# Fitting a nanobody to ribosomal protein bL21

How do you grip a protein surface that mixes oily side chains with charged ones and exposed backbone? Covering the oily groups is usually favorable, but any polar group that loses its water needs a new partner. That is the problem posed by a patch of strands and an adjoining loop on large ribosomal subunit protein bL21 from Pseudomonadota.

Target sequence: MFAIVRTGGKQYRVAAGDKIVVEKIAGEAGTTVSLEDVLLAGEGADLQPVKGLTVSAEIIAQAKAEKVIVFKKRRRHNYRRRNGHRQQHTILKIVSVGNAAA

Starting nanobody (VHH): QVQLVESGGGLVQPGGSLRLSCAASGFTISSVMNTWVRQAPGKGPEWIAVILPNGQTMRTDSTKGRFTISRDNAKNTLYLQMTSLKPEDTALYYCAKYDDGHHHELEYYRGPGTQVTVSS

A model of the two together, with the target as the first chain:
Amino acid sequence: MFAIVRTGGKQYRVAAGDKIVVEKIAGEAGTTVSLEDVLLAGEGADLQPVKGLTVSAEIIAQAKAEKVIVFKKRRRHNYRRRNGHRQQHTILKIVSVGNAAA
Amino acid sequence: QVQLVESGGGLVQPGGSLRLSCAASGFTISSVMNTWVRQAPGKGPEWIAVILPNGQTMRTDSTKGRFTISRDNAKNTLYLQMTSLKPEDTALYYCAKYDDGHHHELEYYRGPGTQVTVSS
């Protein structure tokens, strides 16, 4: 069974056992979180109702996105002050999709 | 440049049939997951059918098998065959694609949609 979930304004295709990298979700490694914004879910030839469906995931780690600096011969570097901001990410392991968790 | 353009909607009587088309450009339709989605006034979007790159299809039980997704790879076009239409099928129907982005994030594009109105 798979689902498409939205978290942090982005969408992810998930199934039990998958690892995904999402916008930061508060919590320590080992914490279980519920992703409730399910857009689509399917099993076999059937799309599943998404009302009340959730995705259970375990936080594996909290991580920072690295800023990619463009190499000088391939792209112009348009440097603005304080471009060192790094977005924080959470690595999740998908435990279950929907009714399989219940 | 990615584009999805739906056509084939209109006014139809209950029990009638329509075939919706979604012409795709800027990508290969068989390389991605494609969907048909409908949205009735005052309701949220409902994903009604999916076709995977390998050709496997899925559909929602709410349409009771009356709607069939297909594609023509040579024409780069997605289809929705609708039969036995009912007033509750009245909605804006649009096609969408999902393909892979970075770190399992999906990239989502949809077309503007085509209106289907089922009324006596």

Nothing here comes from an assay: the structures and all effects on binding are computed. Each mutant is made from, and compared with, the best design so far. Numbering runs sequentially along each chain and follows no antibody scheme.

## Leu52Glu

Problem: Leu52, in the binder's CDR2, has no steady target contact. Does Leu52Glu give better affinity than the starting design has?

Solution: Yes, predicted affinity is better, and the edit is kept. Glu52 forms a salt bridge with target Arg13, which likely explains the gain.

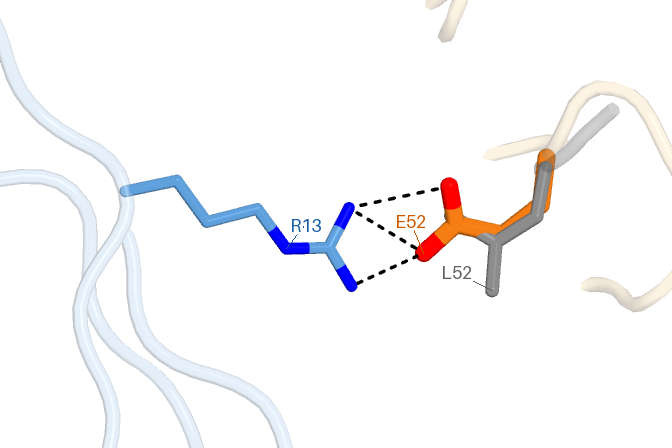
Leu52Glu beside target Arg13, with the old side chain gray, the new one orange and the target blue. In every panel, a dashed line is a polar contact in that particular model; some don't hold up in repeat predictions, and the text doesn't count them.

## Gly101Leu

Problem: Gly101, in CDR3, makes no lasting contact with bL21. How would Gly101Leu change engagement?

Solution: It strengthens predicted engagement and is carried forward. Leu101 has no steady contact either, but binder His104 gains a hydrogen bond to the target's Arg13 backbone and packs against its Asp18. Replacing a flexible glycine may settle the loop into a useful shape.

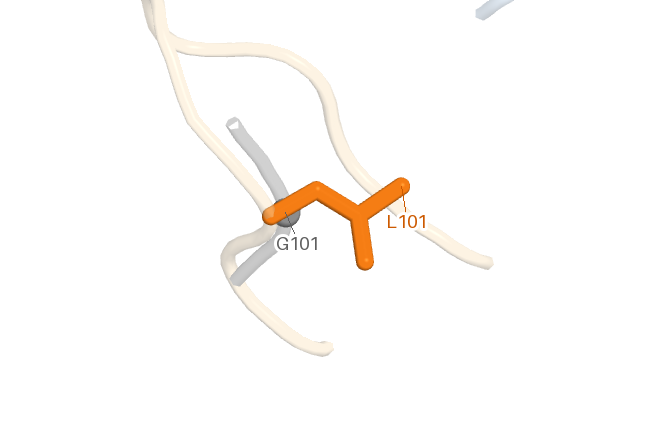
Gly101Leu, with no target residue near enough to draw.

## Tyr108Phe

Problem: CDR3's Tyr108 only grazes target Gln11. Is binding enhanced by Tyr108Phe?

Solution: No, predicted binding is essentially unaltered, so tyrosine stays. Phenylalanine makes the same glancing contact, suggesting that the hydroxyl contributes little.

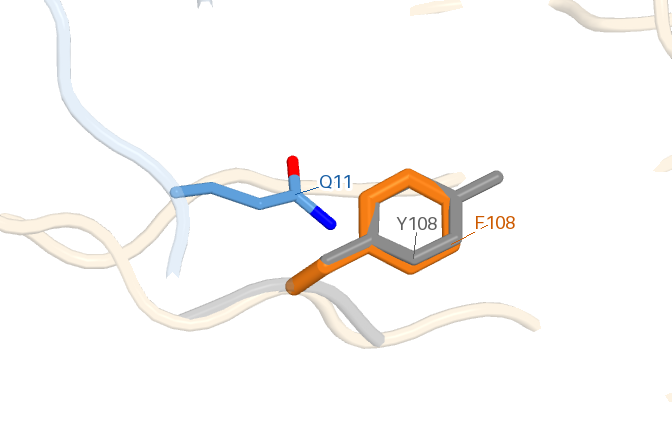
Tyr108Phe near target Gln11.

## Tyr98Phe/His103Tyr

Problem: In CDR3, Tyr98 rests against target Ile4 and Gln11, hydrogen-bonding to the latter, while His103 skims target Tyr12, Ile20 and Val21. Does Tyr98Phe/His103Tyr strengthen the binder's hold?

Solution: Yes, the modelled hold is stronger, and both edits are kept. Phe98 gives up target Gln11 and packs against Ile4, Leu39 and Leu40, while Tyr103 merely brushes target Lys19 and Ile20. Binder Met33 also picks up target Phe2 and Ile4, although binder Val50 loses target Leu40. A better hydrophobic cluster is plausible, but neither edit can take the credit alone.

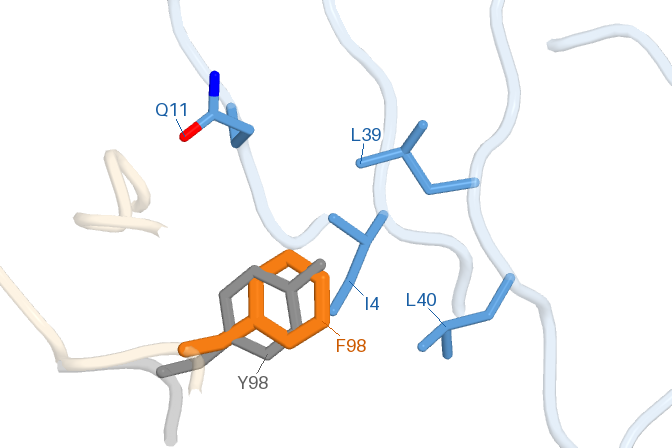
Tyr98Phe among target Ile4, Gln11, Leu39 and Leu40.

## Phe98Leu

Problem: Binder Phe98 now sits against target Ile4, Leu39 and Leu40. Does Phe98Leu hurt or help binding?

Solution: It hurts predicted binding badly and is dropped. Leu98 retains only a faint contact with target Ile4, and is probably too small to span the patch.

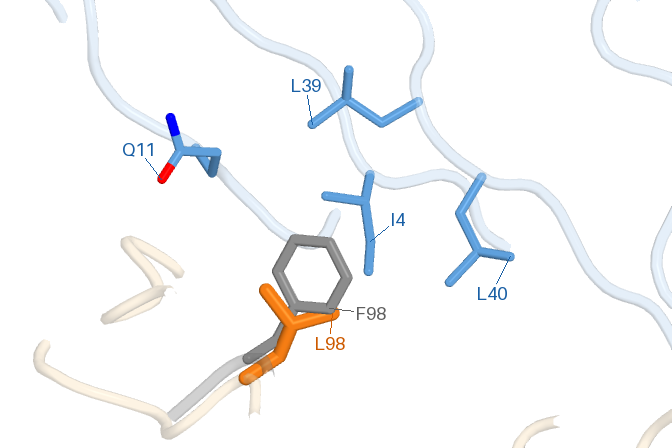
Phe98Leu with target Ile4, Gln11, Leu39 and Leu40.

## Phe98Trp

Problem: Phe98Trp offers those same three target residues a larger ring system. Does it improve complementarity?

Solution: No, predicted binding worsens greatly, and Phe98 stays. Trp98 contacts target Ile4 and Leu40 and hydrogen-bonds to Gln11, but misses Leu39. Binder Val50 regains target Leu40, while binder Met33 loses target Phe2. The bulkier ring seems to disturb the cluster more than a hydrogen bond can repay.

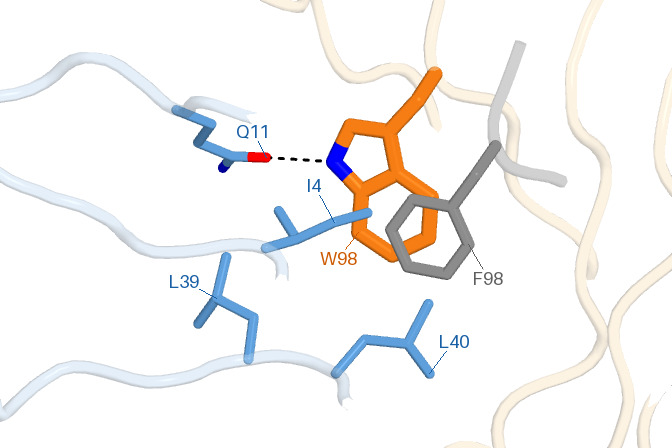
Phe98Trp with target Ile4, Gln11, Leu39 and Leu40.

## Glu52Asp

Problem: Binder Glu52 pairs with target Arg13. Does Glu52Asp give better affinity than the best design so far has?

Solution: No, predicted affinity is far poorer, so Glu52 stays. The mutant has no reliable modelled placement. Aspartate, one carbon shorter, may not reach the arginine, though that is only a partial explanation, since leucine managed without a salt bridge.

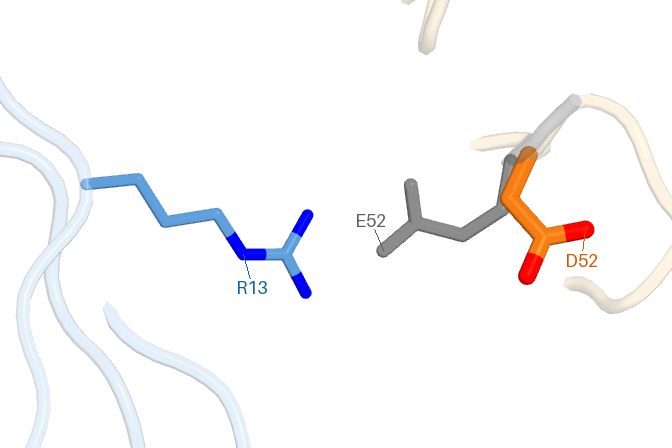
Glu52Asp near target Arg13, laid onto the earlier design's pose.

## Met58Ile

Problem: CDR2's Met58 lies against target Phe2, Ala45 and Leu47. How would Met58Ile change engagement?

Solution: It weakens predicted engagement and is not kept. Ile58 holds those partners and adds target Asp46, and other contacts appear elsewhere, but binder Met33 loses target Phe2. A branched side chain may fit less comfortably here than flexible methionine.

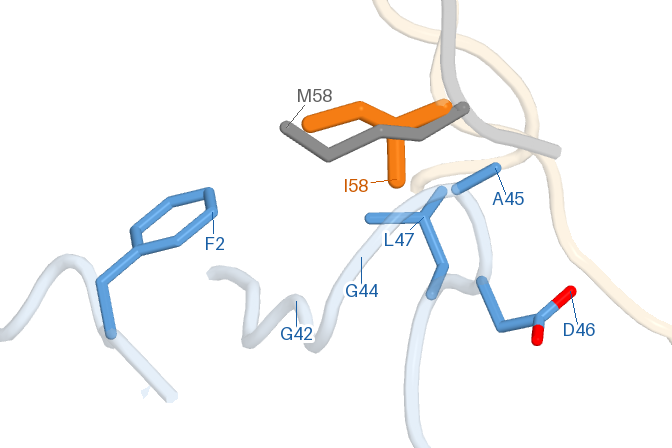
Met58Ile beside target Phe2, Ala45, Asp46 and Leu47.

## His104Ile

Problem: CDR3's His104 hydrogen-bonds to the target's Arg13 backbone through both its backbone and its side chain, and leans on target Asp18 and Ile20. Is binding enhanced by His104Ile?

Solution: No, predicted binding is sharply diminished, and histidine stays. Ile104 keeps the bond between backbones and the Ile20 contact. The likely cost is losing the ring's hydrogen bond and its packing against Asp18.

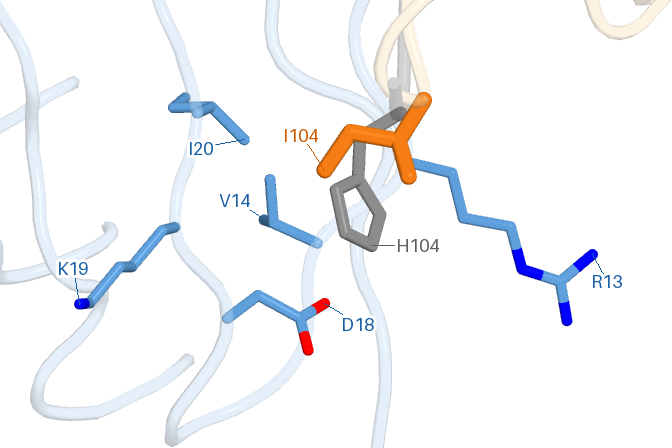
His104Ile with target Arg13, Asp18 and Ile20.

## Arg59Met

Problem: The backbone of CDR2's Arg59 hydrogen-bonds to that of target Ala45 and Leu47. Does Arg59Met strengthen the hold?

Solution: No, predicted binding stays roughly where it was, and Arg59 remains. Methionine preserves those backbone bonds, which probably explains the tolerance. Target Asp46 gains a salt bridge with binder Lys64 but also a like-charged neighbor in binder Asp61, and the two may offset each other.

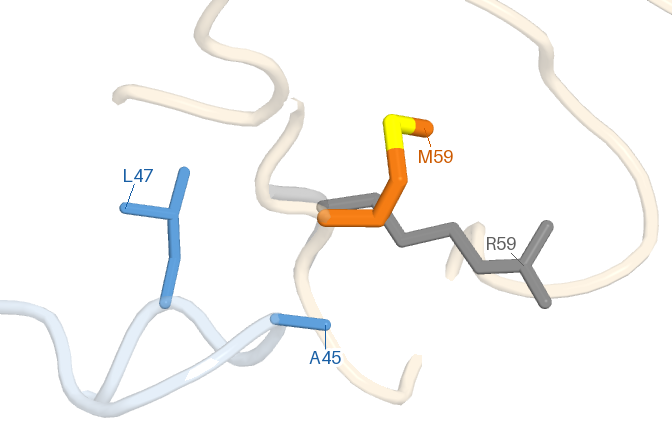
Arg59Met alongside target Ala45 and Leu47.

## Thr35Leu

Problem: Thr35, in CDR1, has no consistent target contact. Does Thr35Leu hurt or help?

Solution: It hurts predicted binding and is set aside. Leu35 finds no steady partner either. Binder Trp47 gains a hydrogen bond to the target's Leu39 backbone, but binder Met33 loses target Ile4, and binder Phe98 loses target Leu39 and Leu40. The added bulk probably nudges these neighbors out of place.

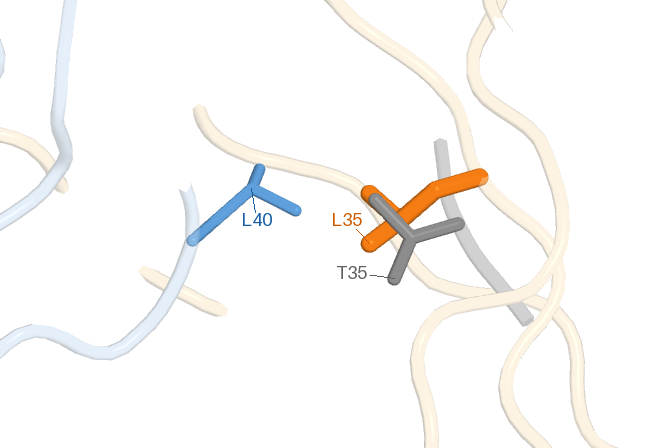
Thr35Leu near target Leu40.

## Met33Gln

Problem: CDR1's Met33 packs against target Phe2 and Ile4. Does Met33Gln improve complementarity?

Solution: No, computed binding is much worse, so Met33 stays. Gln33 only skims target Phe2, Ile4 and Arg13. Its length resembles methionine's, but a polar amide likely suits this oily spot poorly.

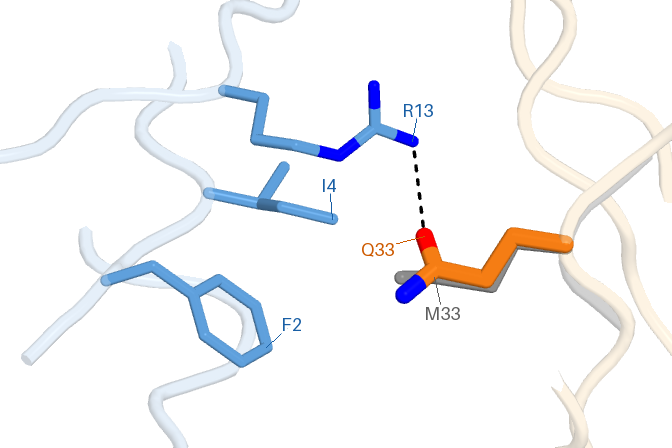
Met33Gln with target Phe2, Ile4 and Arg13.

## Glu107His

Problem: CDR3's Glu107 just brushes target Gln11. Does Glu107His give better affinity than the best design so far has?

Solution: No, predicted affinity is about equal, and Glu107 remains. Histidine makes the same light contact, so this position appears peripheral.

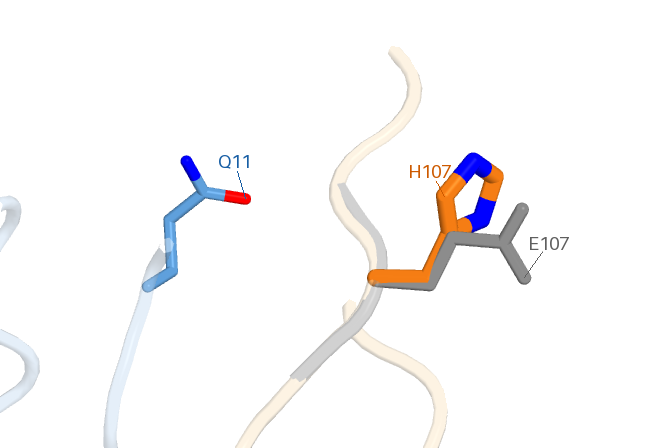
Glu107His near target Gln11.

## Glu52Tyr

Problem: Glu52Tyr puts an aromatic ring where the binder makes its salt bridge to target Arg13. How would it change engagement?

Solution: It greatly weakens predicted engagement and is dropped. No dependable pose emerges, so contacts cannot explain the result. Tyrosine removes the charge and may also crowd the site.

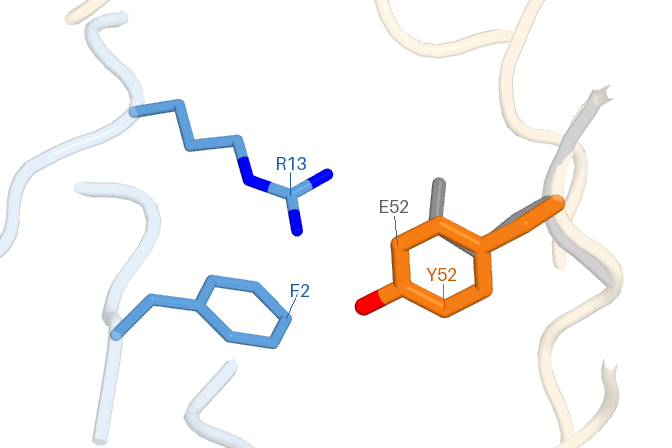
Glu52Tyr near target Phe2 and Arg13, laid onto the earlier design's pose.

## Glu105Gln

Problem: CDR3's Glu105 rests on target Lys10 and Tyr12. Is binding enhanced by Glu105Gln?

Solution: No, modelled binding is essentially unaltered, and Glu105 stays. Neutral glutamine keeps both contacts, suggesting that shape matters more than charge here.

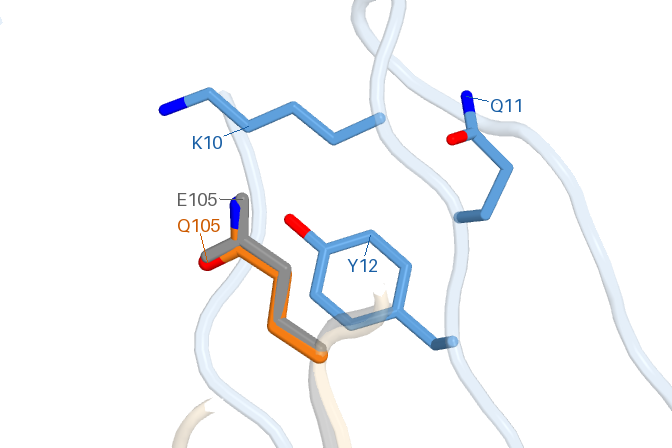
Glu105Gln beside target Lys10, Gln11 and Tyr12.

## Leu106Asp

Problem: CDR3's Leu106 nestles among target Ile4, Gln11, Tyr12 and Arg13, and pairs its backbone with that of Gln11. Does Leu106Asp strengthen the hold?

Solution: No, predicted binding gets far weaker, and leucine stays. The mutant cannot be placed with confidence. Aspartate presumably sacrifices hydrophobic packing and brings a charge that is costly to bury.

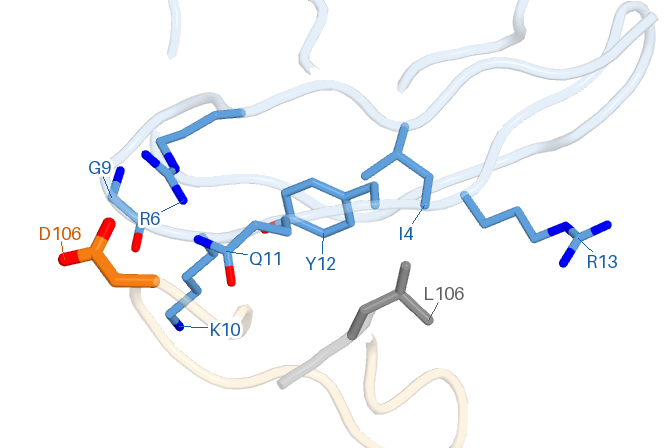
Leu106Asp among target Ile4, Gln11, Tyr12 and Arg13, laid onto the earlier design's pose.

## Leu106Ile/Glu107Arg

Problem: Binder Leu106 contacts those same four target residues, while neighboring Glu107 grazes target Gln11. Does Leu106Ile/Glu107Arg hurt or help?

Solution: It hurts predicted binding, and neither edit is kept. Ile106 loses target Arg13 but retains the other contacts, including the backbone bond. Arg107 still only grazes Gln11. Isoleucine's different branching may be responsible, but the charge reversal cannot be ruled out.

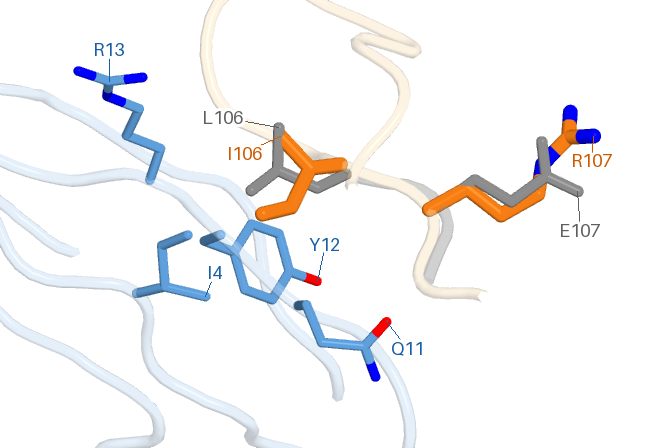
Leu106Ile/Glu107Arg with target Ile4, Gln11, Tyr12 and Arg13.

## Gln56Ala/Arg59Glu

Problem: In CDR2, Gln56 has no steady contact in the best design so far, while Arg59 pairs backbones with target Ala45 and Leu47. Does Gln56Ala/Arg59Glu improve complementarity?

Solution: No, predicted binding worsens greatly, and both edits are dropped. Glu59 might repel target Asp46, but with two edits and no trustworthy pose, the cause remains open.

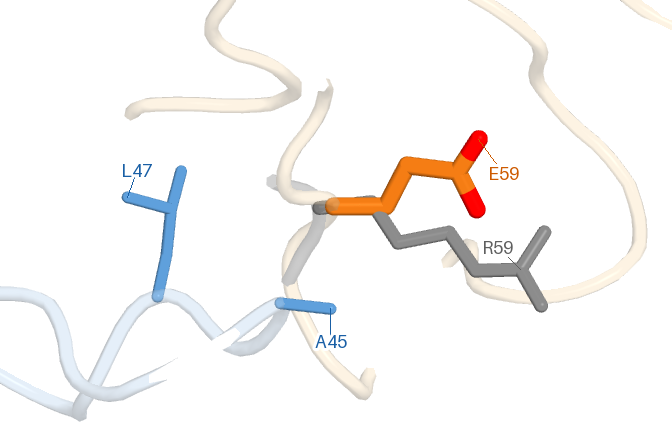
Arg59Glu near target Ala45 and Leu47, laid onto the earlier design's pose.

## What bL21 wants from a binder

The best design overall carries Leu52Glu/Tyr98Phe/Gly101Leu/His103Tyr. It is predicted to bind far better than the start, with moderate confidence in the modelled interface.

Final sequence: QVQLVESGGGLVQPGGSLRLSCAASGFTISSVMNTWVRQAPGKGPEWIAVIEPNGQTMRTDSTKGRFTISRDNAKNTLYLQMTSLKPEDTALYYCAKFDDLHYHELEYYRGPGTQVTVSS

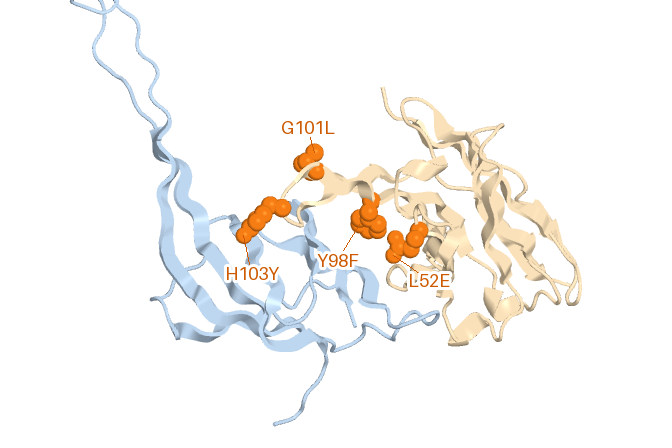
The final complex, with the target pale blue, the binder pale orange and side chains that differ from the start as orange spheres.

The predictions favor a closely fitted hydrophobic cover over target Phe2, Ile4, Leu39, Leu40 and Leu47. On the binder, that means phenylalanine at 98, flexible methionines at 33 and 58, and leucine at 106, supported by Trp47 and Val50.

They also favor two polar holds on target Arg13: binder Glu52 for its charge and His104 for its backbone. Binder positions 59, 104 and 106 pair backbone with backbone, and leucine at 101 seems to help indirectly. The single edits tried at 59, 105, 107 and 108 make little predicted difference.

The modelled results argue against leucine or tryptophan at 98, aspartate or tyrosine at 52, isoleucine at 58 or 104, polar replacements at 33 or 106, and extra bulk at 35.